Nanobody variants against a bacterial HPr family phosphocarrier protein

The target, an HPr family phosphocarrier protein: MKEIKHIIKDPQGIHARPAGVLVKKAGEFSSKITITNKGKQADAKRILAVMSLGAKSGEELDFLIEGEDEQVAFEAISEFLKENL

The starting nanobody, numbered sequentially along the chain: QVQLVESGGGLVQAGGSLRLSCAASGFTSSIHYMNWFRRAPGKEREFVAAIRWSDGKTFYTDSVQGRFTISRDHAKNTVSLQMNSLRPEDTAVYYCAANVRRGPGIEIYWGQGTRVTVSA

Predicted complex (target, then binder):
Amino acid sequence: MKEIKHIIKDPQGIHARPAGVLVKKAGEFSSKITITNKGKQADAKRILAVMSLGAKSGEELDFLIEGEDEQVAFEAISEFLKENL
Amino acid sequence: QVQLVESGGGLVQAGGSLRLSCAASGFTSSIHYMNWFRRAPGKEREFVAAIRWSDGKTFYTDSVQGRFTISRDHAKNTVSLQMNSLRPEDTAVYYCAANVRRGPGIEIYWGQGTRVTVSA
């Protein structure tokens, strides 16, 4: 099991463009990837769930990643977050 | 189905080098990542390195960073692991693994492994 905690830097929060890229990247892995933001949870592989978080700039995202490919998923999602949110 | 065959393992002294190879066959056009894992005696299998098949981006576990290099030959569907400055704790069976899109999801395929022994 791997966990990422990330503070959103994008002034628009998780808007459609980074949400779409995140969902596509999460879908490259067999691991279960769950996002928690302010007590709300979303499957990182589902665009509507991610958008429904309503996550804003300055808020913390908590990613929980679990599965056979969890380490490479952790690295790829961490890279995405640093570069895009 | 994807089949993975590792080669290049052996016995080497600490400080030495080995190059592992893994050849993929079957429906390889759906590969997203190629990986190396290892299992030391009495331990669980652990991640070593990965390469994203589309653009060659590489990922490494901390203990091998700067010593191991993963590379690919996209045309031959082959991934390699150059292992330099080997240490006794690198002794393990090394497994090739592939993340492959199968229908709506991703499946992980595993090779049979190649043994690496690093003597003090």

All structures and binding effects described here are computed predictions, not measurements.

Could H32I+R52Y weaken the nanobody's interaction with the target? Unlikely; predicted binding stays similar, so the starting design remains the template, the best design so far. In CDR1, I32 rests against target E28, which H32 only grazes. In CDR2, R52 forms a salt bridge with target E79 but sits near the positive target K25, whereas Y52 hydrogen bonds to E28. Binder Y33 moves its hydrogen bond from target E28 to D69. The gains and losses may roughly cancel.

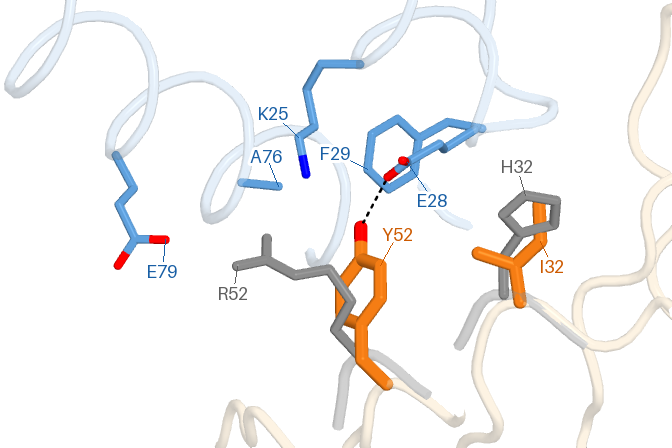
R52Y and H32I near target K25, E28 and E79, with old side chains gray, new ones orange and target residues blue. These views use one predicted model apiece and draw its polar contacts as dashes; the description keeps to bonds found in a majority of the models.

Does N35M+I106Y make the nanobody bind better? Yes, predicted binding goes up, and this variant becomes the template. In CDR1, M35 lies against target V72, which N35 hardly reaches, giving that hydrophobic side chain a nonpolar partner. In CDR3, Y106 covers target G27, E28 and F29, where I106 covers E28, F29 and S30. Binder H32 also gains a hydrogen bond to the backbone of target E28. Either change could be responsible.

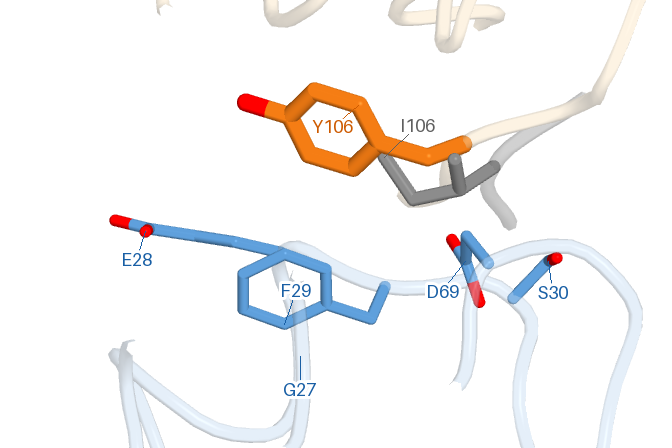
I106Y beside target G27, E28, F29 and S30.

Is the Y106A variant worse at binding than the template? No, it is predicted to be better, and A106 is carried forward. Alanine keeps only the tyrosine's contact with target F29. Meanwhile, binder F47 gains contact with target V72 and binder I108 with target S30, although binder H32 loses its hydrogen bond. A compact side chain here may let neighbouring residues settle against the target.

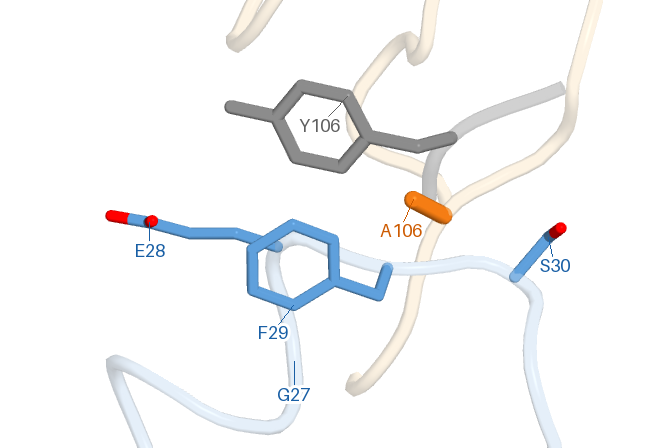
Y106A beside target G27, E28, F29 and S30.

Is the effect of H32W+A106N on affinity enhancing, neutral or detrimental? Detrimental, by prediction, so the template stays. W32 adds target G27 to the E28 contact that histidine makes. N106 keeps target F29, reaches S30 and hydrogen bonds to the G27 backbone. These added contacts do not explain the decline, though fitting a bulky ring or partly burying a polar amide could carry a cost.

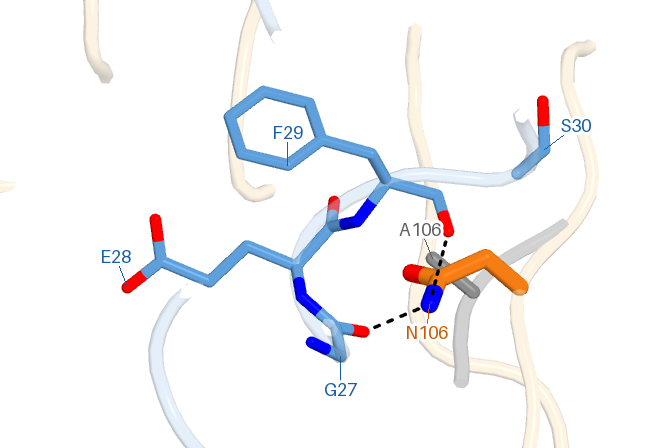
A106N with target G27, F29 and S30.

Could R52Y+F59M weaken the interaction? Yes, it is expected to weaken it greatly, and neither CDR2 change is kept. Y52 leans on target V72 but gives up arginine's salt bridge to E79. M59 retains phenylalanine's contacts with target V72 and E75 and adds Q71. The salt bridge is unlikely to be the whole explanation, since R52Y is tolerated alongside H32I in the starting design. Losing the aromatic ring at binder position 59 may also matter.

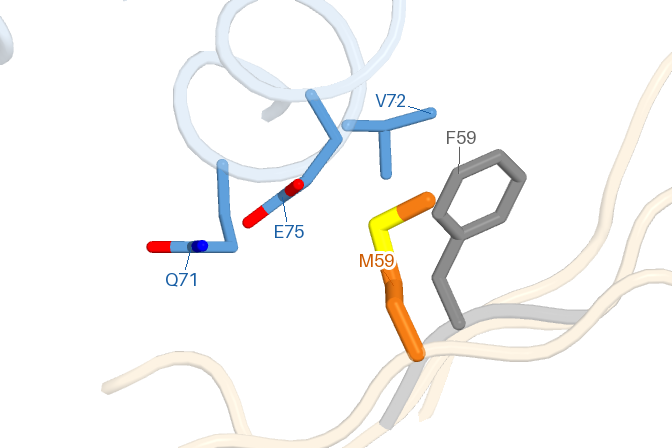
F59M against target Q71, V72 and E75.

Does K57T+A106M improve binding? No, predicted binding is far worse, and the template stands. In CDR2, K57 forms a salt bridge with target E79, while the short, uncharged T57 has no lasting contact. M106 spreads from target F29 onto E28 and S30, and new hydrogen bonds appear nearby. The lost charge pair, the longer side chain at 106, or both may outweigh those gains.

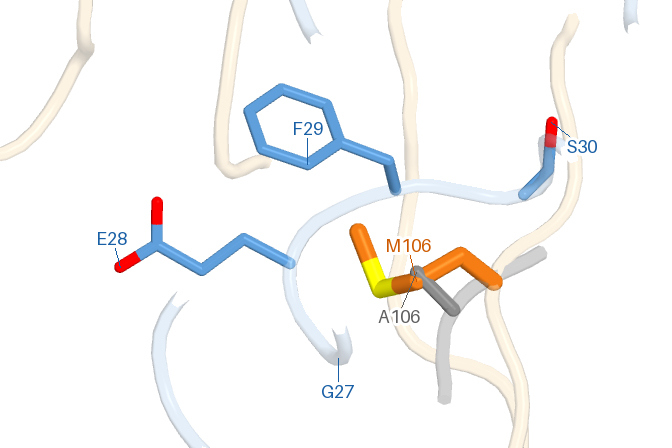
A106M beside target E28, F29 and S30.

Is the A106R+I108Y variant a poorer binder than the template? Yes, it is predicted to be far poorer and is set aside. In the template's CDR3, A106 touches target F29, and I108 sits against target S30, E68 and D69. The variant cannot be placed reliably on the target, so its contacts are unknown. Two large side chains so close together may crowd the loop.

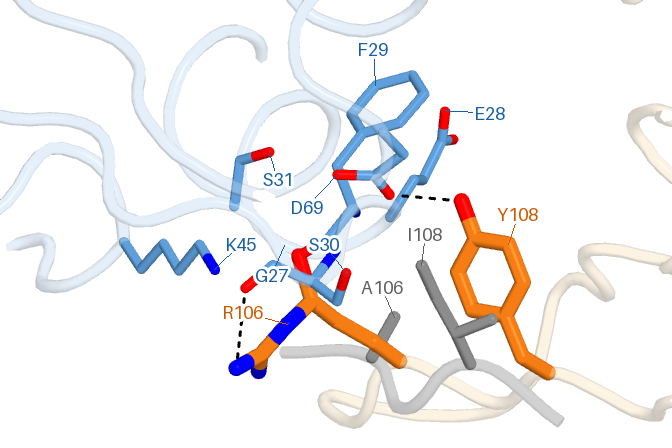
I108Y and A106R with target F29, S30, K45 and D69.

How does M35H+N99E affect affinity: is it enhancing, neutral or detrimental? Strongly detrimental, as computed, so both changes are dropped. Binder position 35 only skims target D69 and V72 with either side chain. In CDR3, N99 hydrogen bonds to target D69, whereas E99 bonds to target S30 and brings a negative charge close to D69. Repulsion between the two carboxylates is a plausible cause, though M35H may contribute.

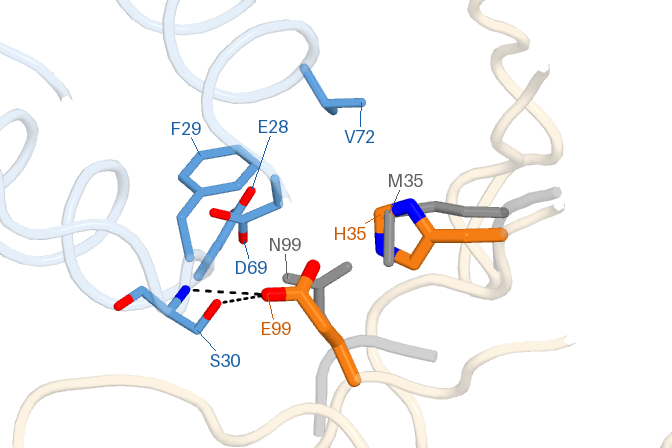
N99E and M35H near target S30, D69 and V72.

Could G105Q+A106V loosen the nanobody's hold? Unlikely; modelled binding stays similar, and the template is unchanged. In CDR3, G105 brushes target G27 and K45, while Q105 finds no regular partner. V106 extends alanine's contact with target F29 to E28 and S30, and binder N99 and R101 gain hydrogen bonds to the target backbone. Valine seems compact enough to fit, but the extra contacts bring no evident benefit.

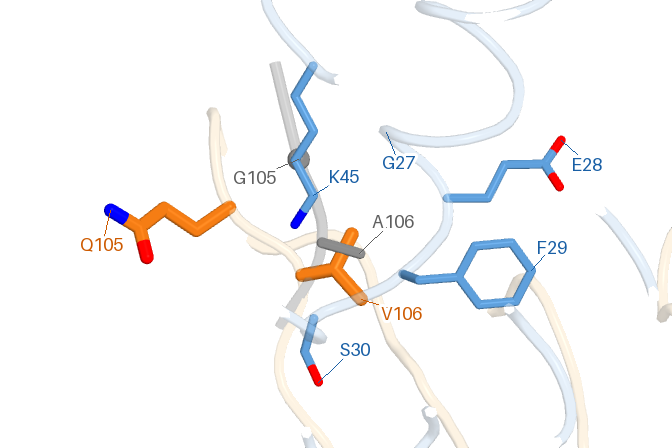
A106V and G105Q near target E28, F29, S30 and K45.

Does N99K+G105R make the nanobody bind more tightly? No, it is predicted to bind much more weakly and is not kept. K99 replaces asparagine's hydrogen bond to target D69 with a salt bridge, touches F29 and bonds to the E28 backbone. R105 loses glycine's faint contacts. Although the charge pairing looks favorable, binder F47 comes away from target V72 and binder I108 from target S30, hinting that the longer side chains disturb the fit.

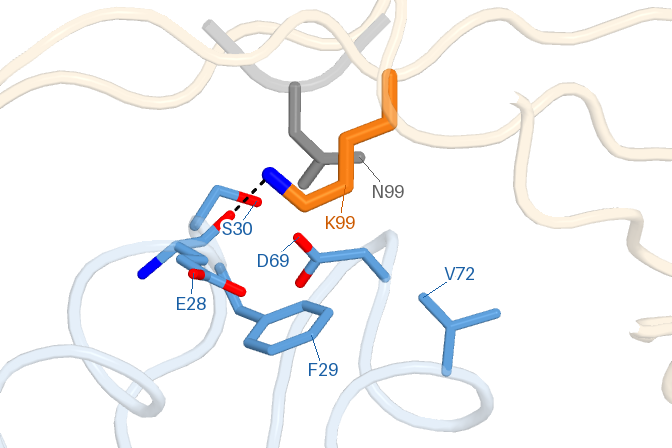
N99K among target E28, F29, S30 and D69.

Is the P104S+I108T variant worse at binding than the template? Yes, it is computed to be worse, so the template holds. In CDR3, P104 skims target G27 and K45, and S104 skims only G27. T108 hydrogen bonds to target S30 but gives up isoleucine's packing against S30, E68 and D69. That nonpolar packing may be worth more than the new bond, though the serine could share the blame.

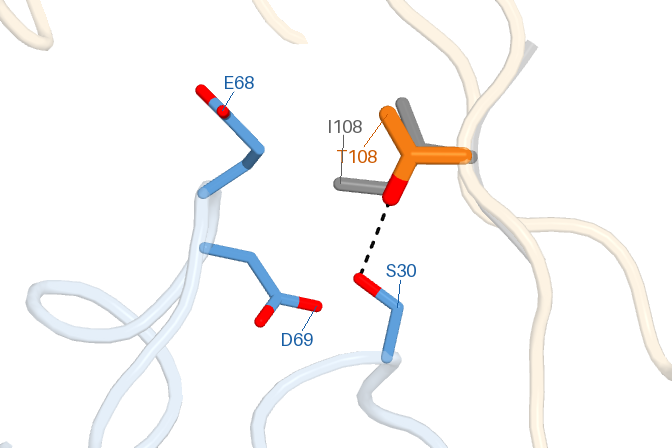
I108T beside target S30, E68 and D69.

Should G105S+A106L count as enhancing, neutral or detrimental? Strongly detrimental to predicted affinity, so neither change stays. S105 lacks even glycine's light touch on the target. L106 reaches beyond target F29 to E28 and S30, with added hydrogen bonds nearby. These contacts resemble those of the tolerated valine variant and do not explain the drop. Leucine's greater length may be harder to accommodate, or serine may alter the loop.

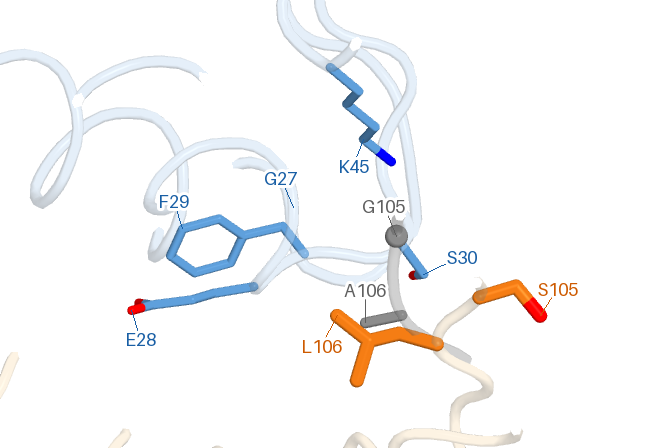
A106L and G105S near target E28, F29, S30 and K45.

Could P104S+A106P weaken the interaction? Unlikely; it is expected to stay about the same, and the template is retained. S104 loses proline's marginal contacts, while P106 touches target E28 and S30 as well as F29. Proline's small ring fits the idea that binder position 106 accepts compact residues. The tolerance of P104S here also points toward I108T as the likelier liability in the earlier round.

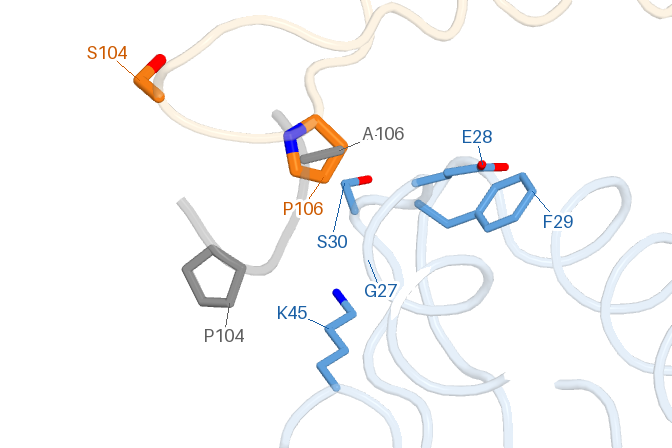
A106P and P104S near target G27, E28, F29 and S30.

Does H32Y+A106R give better binding? No, modelled binding is far worse, and the pair is discarded. Y32 rests on target E28 just as histidine does. R106 keeps target F29, adds S30 and hydrogen bonds to the G27 backbone, so the contacts show no obvious defect. Both variants containing A106R fare very poorly, which suggests that a long, charged side chain is unsuitable here, although it is never tested alone.

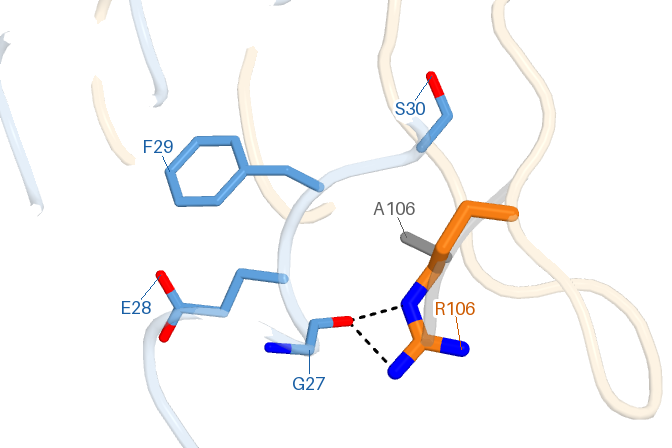
A106R beside target G27, F29 and S30.

Is the G105A variant a weaker binder than the template? No, it is predicted to be about equivalent, and the template keeps glycine. A105 settles against target K45, which G105 only brushes, and binder N99 gains a hydrogen bond to the backbone of target E28. There appears to be room for a methyl group, but little reward for it.

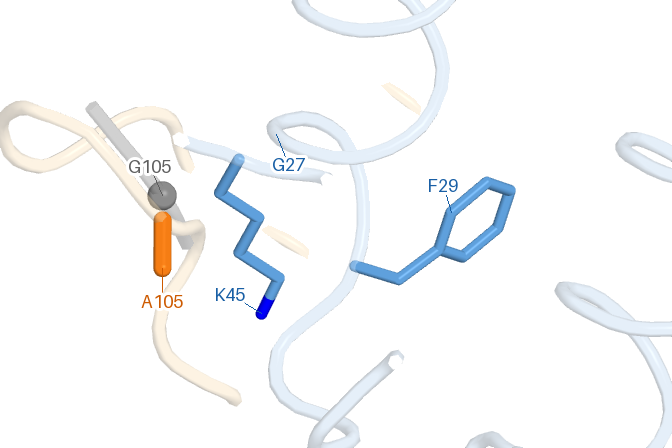
G105A with target G27, F29 and K45.

Is P104G+I108V enhancing, neutral or detrimental for affinity? Enhancing, according to the prediction, and it becomes the template. G104 loses proline's slight contacts. V108 releases target S30 but stays against E68 and D69. In the binder framework, W110 gains a hydrogen bond to target E68, while F47 loses contact with target V72. A more flexible loop and a smaller, still nonpolar side chain may ease the approach to E68, but their effects cannot be separated.

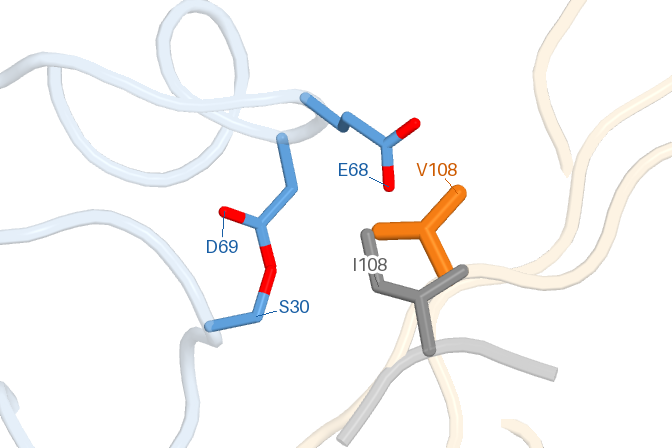
I108V beside target S30, E68 and D69.

Which design ranks highest overall? It is N35M+P104G+I106A+I108V, predicted to bind far better than the start, with a confidently modelled interface.

Its sequence: QVQLVESGGGLVQAGGSLRLSCAASGFTSSIHYMMWFRRAPGKEREFVAAIRWSDGKTFYTDSVQGRFTISRDHAKNTVSLQMNSLRPEDTAVYYCAANVRRGGGAEVYWGQGTRVTVSA

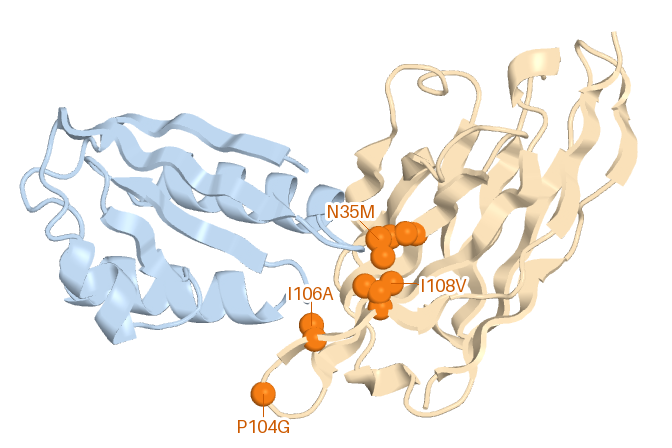
The whole final complex, with the target pale blue, the binder pale orange and side chains that differ from the start as orange spheres.

What does this target want from a binder? The predictions favor nonpolar cover for target F29 and V72, supplied by binder Y33, M35 and A106. Around them, binder H32, F47 and F59 lie against target E28, Q71 and E75, respectively. They also favor positive charges or hydrogen bond donors facing several acidic residues: binder R52 pairs with target E79, binder N99 bonds to target D69, and framework R45 and W110 engage target E68.

In CDR3, the predictions favor compact side chains: alanine at 106, with valine or proline tolerated, glycine or alanine at 105, and valine at 108 together with glycine at 104. They lean against long side chains at 106, either charge at 99, threonine or tyrosine at 108, and replacing K57 or F59, although each of these warnings rests on paired changes. Extra contacts alone are a poor guide to predicted binding on this surface.